Student: What surface does this antibody Fv cover on its target, a bacterial BrnT family toxin?

Target: MDFEWDIDKNRKNKKRHGVDFEFASKVFIDPNLLSRIDDRVDYGETREIALAMYLGVILSVVYTWRGDRIRIISARKATKYEQRRYYEGIFG

Starting antibody: VH: QVQLVQSGAEVKKPGASVKVSCKASGYTFTNYAMHWVRQAPGQGLEWVGWINPKYRIKFYAQKFRGRVTMTRDTSISTAYMELSRLRSDDTAVYYCARQLLVKPSLSFALDPWGRGTLVTVSS VL: QAVLTQPPSVSGAPGQRVTISCTGSSSNIGGGSSVHWYQQLPGTAPKLLIYENNKRPSGVPDRFSGSKSGTSASLAITGLQAEDEADYYCQSLDLSSSSVVFGGGTQLTVL

Computed backbone of the complex, before any changes:
């Protein structure tokens, strides 16, 4: 799986949420990953939200597809509610 | 109970493609990742890749990138592996194997395995 | 070359104890990735024997055990029986490549 992102958005995301996009990309190897369409706003593209774990840390990652690549848009640590949904296998 | 039933043996010429199927039963197909692993005659196990059958997320071993495509049909609980531009060293038994669901860890334990599909590439 | 290193063969007499080693690196076993073991009887598909370093699936007898320390793992078989004659593979996740990796396999012979 190949990943891409905007360098300036990565810097802002690390400052705001303490998560850089290189680390966030690793959650996509989680076979228990949950994903849903992000329809909160019309972004002019289909965006999705992944709820997944890497090395004991559960992240919420907003992404979109660029052909066979994943473009990471934002990432943060999952809330306690989202962590519960991850363990229950429910996201939607 | 849980079973993975693979398509039959294939004989191919160099340069051709092969598509192997793996039909799952006895469990909820979309809840478990499906792996493909091959074994050349007299050799060890070699991981080809895996697919998340619920989403489009796939990971291929670097050796197979550009030649392998993993797909699935959730309506018939079937995973597919297609390997193109076949060479004689692609001769192997190709196994599908279900990832065991172990939360919350990076566990890629595989259970069960299909019986394998022999793909022979010869001129 | 296999990413995880196993001895090519081991042997033991019935009733004896044998161990099979699996040596990785800091990018897999040493980085915290779990180790799984498979038994492959002649002419059959691999069967999960040990997962998550030391857990046995239902139906695997307790004479099979696993452990992990540092960059290495070990499979122990006690009370060796003739039907244990098989090939054994260790498996882990390589974190640097995000890839599943196997050992080269160990042929167990029961004398």
């Amino acid at each position: 799986m190949d990943f891409e992102w905007d360098i300036d958005k990565n810097r802002k995301n690390k400052k705001r949420h303490g998560v850089d996009f290189e680390f966030a990309s690793k959650v996509f190897i989680d076979p228990n990953l949950l994903s849903r369409i992000d329809d909160r706003v019309d972004y002019g593209e289909t965006r999705e939200i992944a709820l997944a774990m890497y090395l004991g840390v559960i992240l919420s990652v907003v992404y979109t597809w660029r052909g066979d690549r994943i473009r990471i848009i934002s990432a943060r640590k999952a809330t306690k509610y989202e962590q519960r949904r991850y363990y229950e296998g429910i996201f939607g | 109970q849980v079973q993975l039933v693979q398509s039959g043996a294939e004989v191919k010429k160099p340069g051709a493609s092969v598509k192997v199927s793996c039909k799952a039963s006895g469990y909820t197909f979309t809840n478990y990742a499906m792996h493909w692993v091959r074994q050349a005659p007299g050799q060890g196990l070699e991981w080809v890749g895996w697919i998340n059958p619920k989403y489009r997320i796939k990971f291929y071993a670097q050796k197979f990138r550009g030649r392998v495509t993993m797909t699935r049909d959730t309506s018939i609980s079937t995973a597919y592996m297609e390997l193109s531009r076949l060479r004689s060293d692609d001769t192997a038994v190709y196994y599908c194997a279900r990832q065991l669901l172990v939360k919350p860890s990076l566990s890629f334990a595989l259970d069960p395995w299909g019986r394998g599909t022999l793909v022979t590439v010869s001129s | 070359q296999a990413v995880l290193t196993q001895p090519p063969s081991v042997s033991g007499a019935p009733g004896q104890r044998v161990t099979i080693s699996c040596t990785g690196s800091s990018s897999n076993i040493g980085g915290g990735s779990s180790v799984h073991w498979y038994q492959q009887l002649p002419g059959t598909a691999p069967k999960l024997l040990i997962y998550e370093n030391n857990k046995r699936p239902s139906g695997v007898p307790d004479r099979f055990s696993g452990s992990k320390s540092g960059t290495s793992a070990s499979l122990a078989i006690t009370g060796l029986q003739a039907e244990d004659e098989a090939d054994y593979y260790c498996q882990s996740l390589d974190l640097s490549s995000s890839s599943v990796v196997f050992g080269g396999g160990t042929q167990l012979t029961v004398l």

Tutor: It covers a largely hydrophobic patch running from Phe28 and Ile29 in a helix, through a loop containing Pro31, to Ser35 in a strand. Met1, Tyr54, Trp65 and Tyr87 add to it. The structures are computed, and each outcome reflects how a prediction model scores the interface, with nothing measured. Antibody residues carry HC or LC for the heavy or light chain, each numbered sequentially; unprefixed residues are the target's.

Student: HC Phe108, in CDR-H3, rests against Ile29 and Pro31. What does HC p.Phe108Tyr do?

Tutor: It is predicted to bind worse than the starting design. Tyrosine keeps the Pro31 contact and hydrogen-bonds to the Ile29 backbone, but that bond may not repay the cost of burying a hydroxyl.

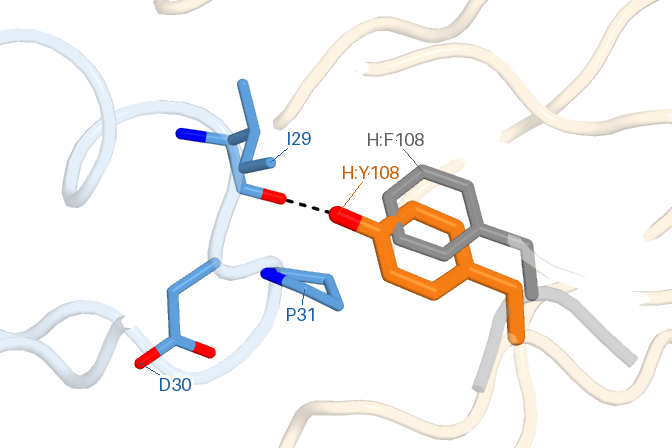
HC p.Phe108Tyr beside Ile29 and Pro31, with the old side chain gray, the new one orange and target residues blue. In every panel, a dashed line is a polar contact in that particular model; the text follows the consensus of the predictions, so the two can differ.

Student: HC Lys103 lies against Asn32. How does HC p.Lys103Arg compare?

Tutor: It is about level by the score, so the starting design remains the current lead. Arginine still meets Asn32 and adds a hydrogen bond to the Tyr86 backbone, perhaps merely replacing one with water.

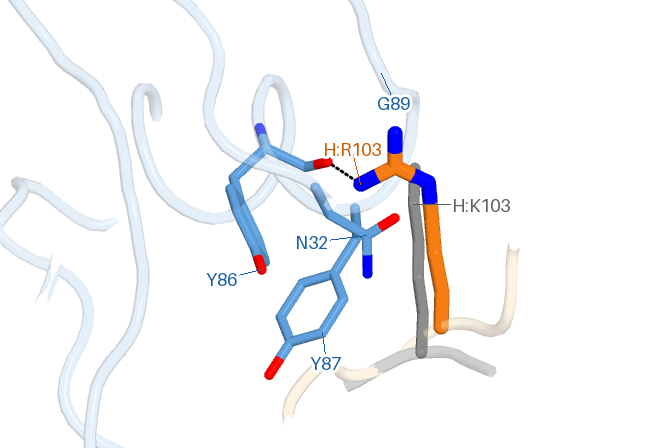
HC p.Lys103Arg with Asn32, Tyr86 and Tyr87.

Student: What about HC p.Asn52Phe/p.Lys103Tyr? The asparagine, in CDR-H2, grazes Pro31 and Leu33, while the lysine meets Asn32.

Tutor: This variant is a far poorer predicted binder, and the model cannot place it reliably. The rings may crowd the target loop, though neither can be blamed individually.

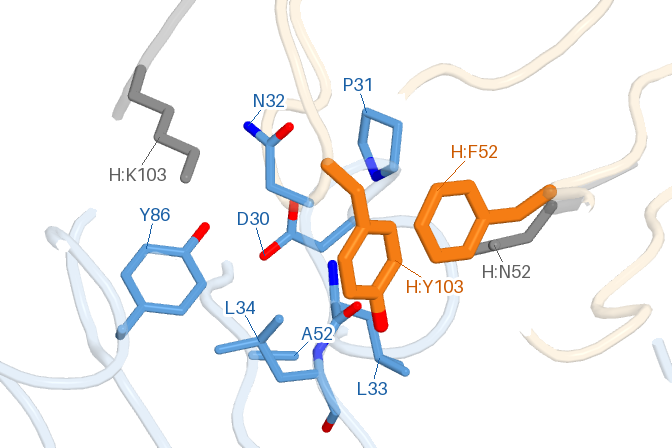
HC p.Asn52Phe/p.Lys103Tyr overlaid on the earlier pose, near Pro31, Asn32 and Leu33.

Student: HC Ser107 has no stable partner, and LC Leu95 brushes Lys26 and Tyr54. What happens with HC p.Ser107Gly/LC p.Leu95Phe?

Tutor: The pair is expected to reduce affinity greatly. No dependable binding arrangement emerges. Glycine might loosen CDR-H3, or phenylalanine might be too bulky.

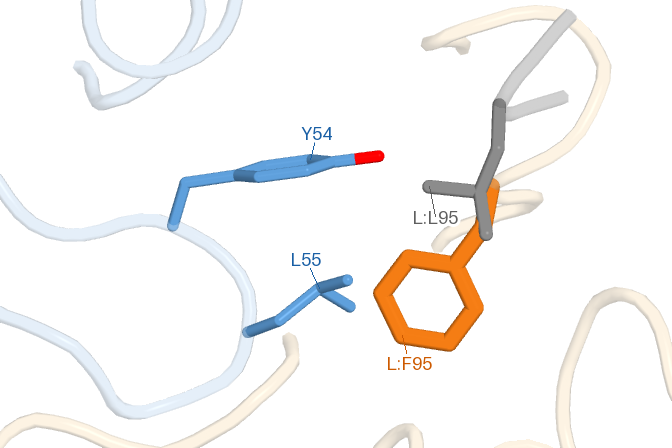
LC p.Leu95Phe with Tyr54 and Leu55.

Student: And HC p.Phe108Arg, replacing the ring over Ile29 and Pro31?

Tutor: By the score, it is far inferior. Its placement is uncertain, but a charged group probably suits these nonpolar side chains poorly.

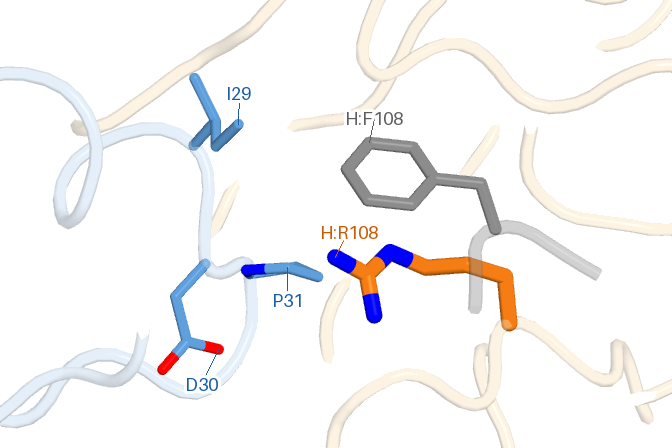
HC p.Phe108Arg with Ile29, Asp30 and Pro31.

Student: HC Leu106, also in CDR-H3, contacts Ile29 and Tyr54. How does HC p.Leu106Lys fare?

Tutor: It is predicted to bind much worse, with no trustworthy model of the complex. Leucine likely fills a hydrophobic spot where lysine's charge would lose its surrounding water.

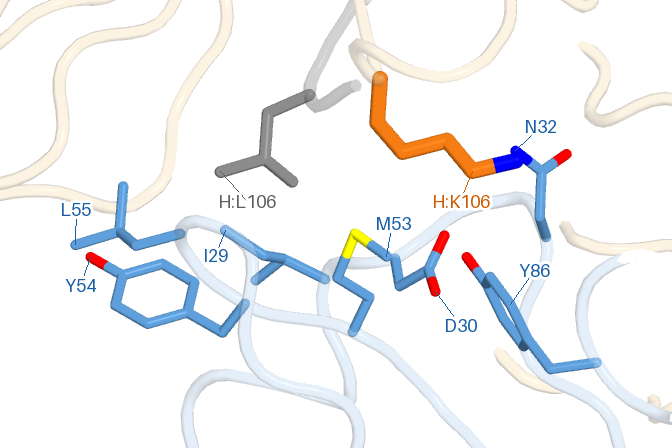
HC p.Leu106Lys superimposed on the earlier pose, near Ile29 and Tyr54.

Student: In CDR-H2, HC Trp50 covers Ile29 and Pro31. What follows from HC p.Trp50Val?

Tutor: A large reduction in affinity is expected. Valine makes no consistent contact with the target. Although hydrophobic, it seems too short to span the distance that tryptophan does.

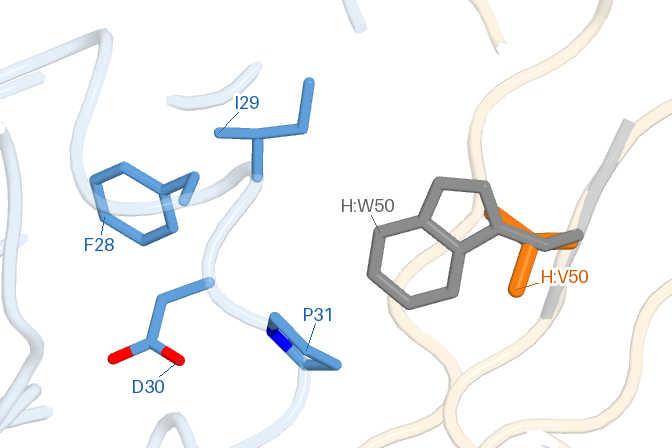
HC p.Trp50Val with Ile29 and Pro31.

Student: What of HC p.Phe59Val? That CDR-H2 ring sits against Met1, Phe28 and Ile29.

Tutor: It gives a much poorer predicted binder. Valine retains only Ile29, which LC Ser98 now also contacts. That addition apparently cannot replace the ring's broad coverage.

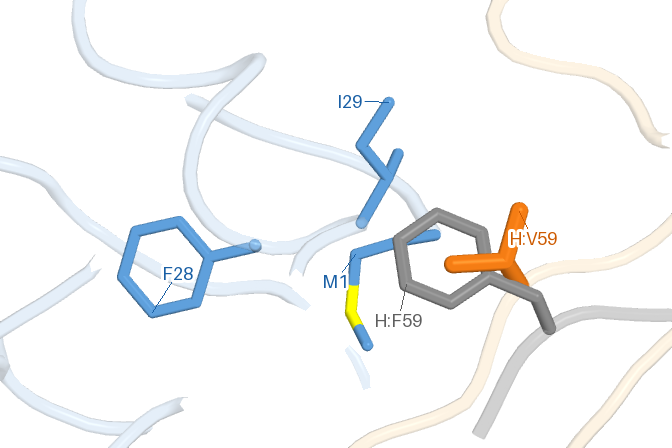
HC p.Phe59Val with Met1, Phe28 and Ile29.

Student: HC p.Phe59His/p.Phe108Glu alters that same ring and the one on Ile29 and Pro31. What is the result?

Tutor: The variant is far inferior by the score. Histidine keeps only Ile29, and glutamate only Pro31. Elsewhere, HC Trp50 meets Asp30, HC Gln99 hydrogen-bonds to Asn32, and LC Ser98 reaches Ile29. Lost hydrophobic packing probably outweighs these gains, though each change's share is unknown.

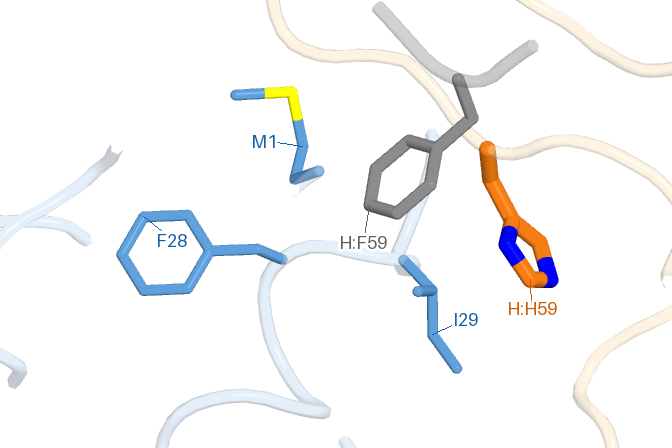
HC p.Phe59His with Met1, Phe28 and Ile29.

Student: HC Ile57, in CDR-H2, nestles among Phe28, Leu33 and Trp65. What does HC p.Ile57Leu do?

Tutor: It is predicted to bind far worse, and its position on the target becomes uncertain. Leucine has the same size but branches differently, so exact shape may matter here.

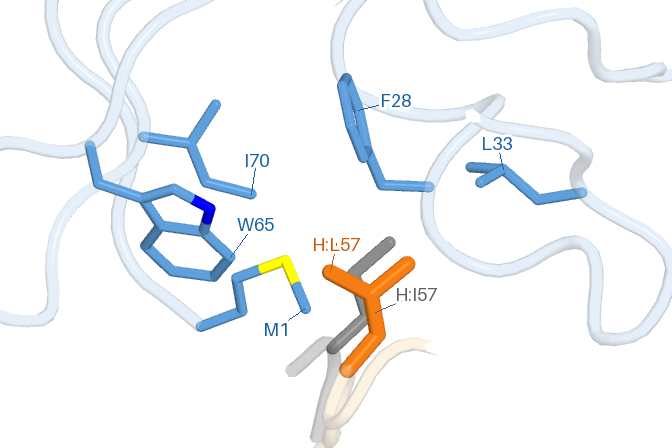
HC p.Ile57Leu with Phe28, Leu33 and Trp65.

Student: And LC p.Leu93Asp, where the CDR-L3 leucine only skims Ile29?

Tutor: This change is expected to reduce affinity sharply, and it leaves no reliable pose. So faint a contact hardly explains that; a charge near the hydrophobic patch may be costly, or may disturb the antibody's loops.

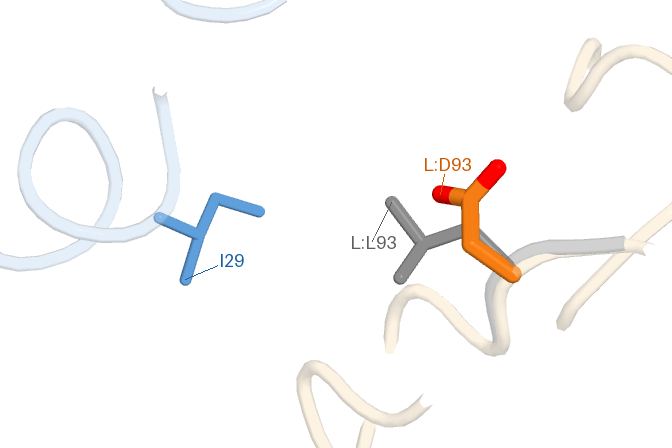
LC p.Leu93Asp overlaid on the earlier pose, beside Ile29.

Student: HC Gln99 contacts Pro31, and LC Ser98 lightly touches Ile29. How does HC p.Gln99Tyr/LC p.Ser98Arg turn out?

Tutor: It is inferior by the score. Tyrosine stays on Pro31, while arginine lies against Phe3 and Ile29, forms a salt bridge with Glu22 and hydrogen-bonds to Ser25. LC Leu93 also settles onto Ile29. These added contacts do not explain the decline.

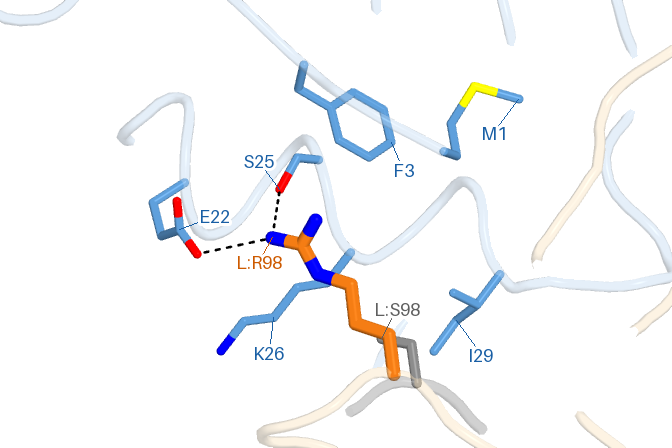
LC p.Ser98Arg with Phe3, Glu22, Ser25 and Ile29.

Student: What about HC p.Lys103Gly/p.Phe108Gln, replacing the lysine on Asn32 and the ring on Ile29 and Pro31?

Tutor: Predicted binding is much worse, and the complex cannot be modelled with confidence. Lost packing, a floppier CDR-H3 or both could be responsible.

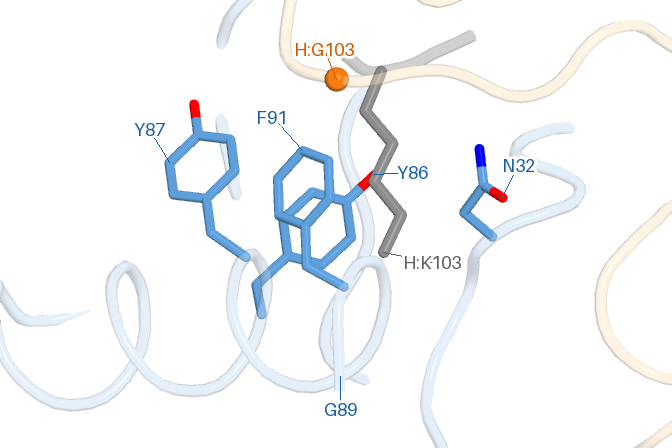
HC p.Lys103Gly with Asn32, Tyr86 and Tyr87.

Student: HC Ala33, in CDR-H1, just grazes Pro31. What does HC p.Ala33Gln do?

Tutor: It is predicted to bind better than the starting design and becomes the current lead. Glutamine rests against Pro31, suggesting that its longer side chain fills space alanine leaves open.

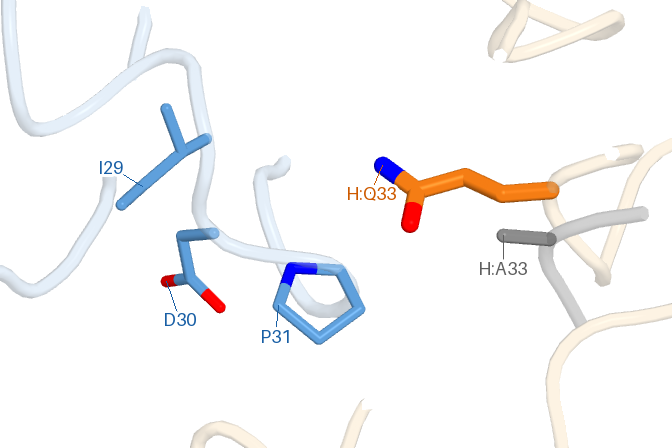
HC p.Ala33Gln with Ile29, Asp30 and Pro31.

Student: In this lead, HC Arg56 brushes Trp65 and HC Lys103 contacts Asn32. How does adding HC p.Arg56Leu/p.Lys103Arg compare?

Tutor: The variant is superior by the score, so both changes carry forward. Leucine only skims Met1 and Trp65. Arginine lies against Asn32 and hydrogen-bonds to it and to the Tyr86 backbone, while LC Leu95 gains packing against Tyr54. Those bonds may help, but arginine alone makes little difference in the starting design, so neither change can take sole credit.

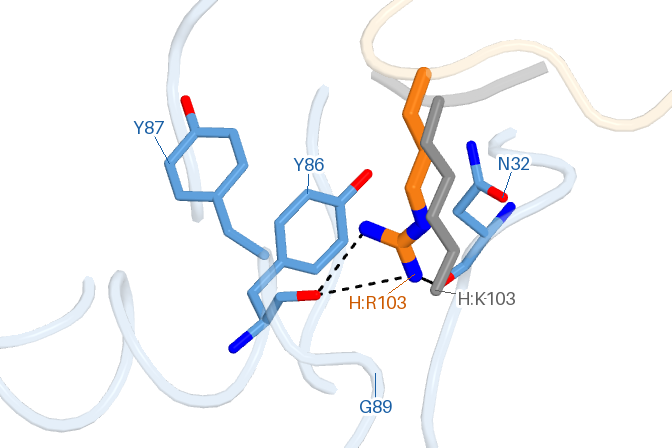
HC p.Lys103Arg with Asn32, Tyr86 and Tyr87.

Student: HC Gln99, in CDR-H3, now scarcely reaches Pro31. What happens on adding HC p.Gln99Leu?

Tutor: It is expected to enhance affinity and joins the current lead. Leucine fits against Pro31, although LC Leu95 loses its packing with Tyr54. A moderately sized nonpolar side chain plausibly suits the proline ring.

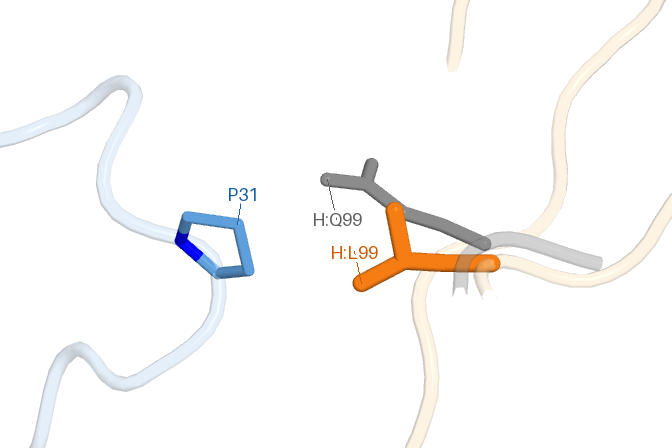
HC p.Gln99Leu beside Pro31.

Student: Which design is best overall?

Tutor: The one carrying HC p.Ala33Gln/p.Arg56Leu/p.Gln99Leu/p.Lys103Arg. It is a far better predicted binder than the starting design, and its interface is modelled with confidence.

Its sequence: VH: QVQLVQSGAEVKKPGASVKVSCKASGYTFTNYQMHWVRQAPGQGLEWVGWINPKYLIKFYAQKFRGRVTMTRDTSISTAYMELSRLRSDDTAVYYCARLLLVRPSLSFALDPWGRGTLVTVSS VL: QAVLTQPPSVSGAPGQRVTISCTGSSSNIGGGSSVHWYQQLPGTAPKLLIYENNKRPSGVPDRFSGSKSGTSASLAITGLQAEDEADYYCQSLDLSSSSVVFGGGTQLTVL

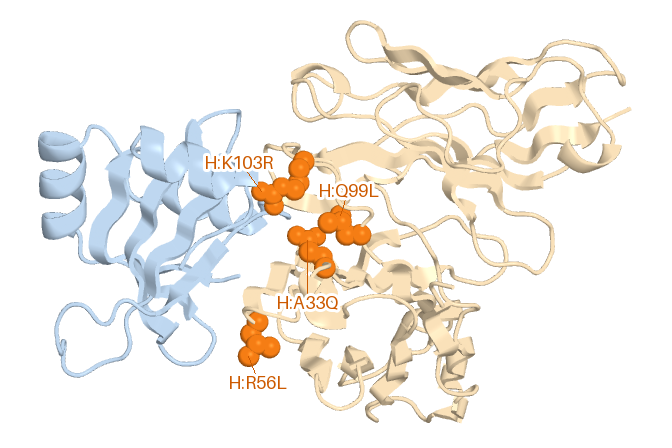
The final complex, with the target pale blue, the antibody pale orange and the changed side chains as orange spheres.

Student: What does this target want from a binder?

Tutor: The predictions favor close, mostly nonpolar coverage of Ile29 and Pro31: tryptophan at HC 50, phenylalanine at HC 59 and HC 108, and leucine at HC 106, with glutamine at HC 33 and leucine at HC 99 adding packing around the proline. Beside Phe28, Leu33 and Trp65, they prefer isoleucine to leucine at HC 57.

Around that core, the final model has HC Arg103 hydrogen-bonding to the Tyr86 and Tyr87 backbones, though its gain appears only alongside HC Leu56. It also keeps HC Tyr55 along Leu33 to Ser35, HC Pro104 against Met53 and Tyr87, and a salt bridge from HC Arg65 to Asp2, none of which any variant tests.

The predictions argue against shrinking the core aromatics, adding polarity at HC 108, or placing charge at HC 106 or LC 93. They favor preserving and extending the hydrophobic fit over simply collecting more polar contacts.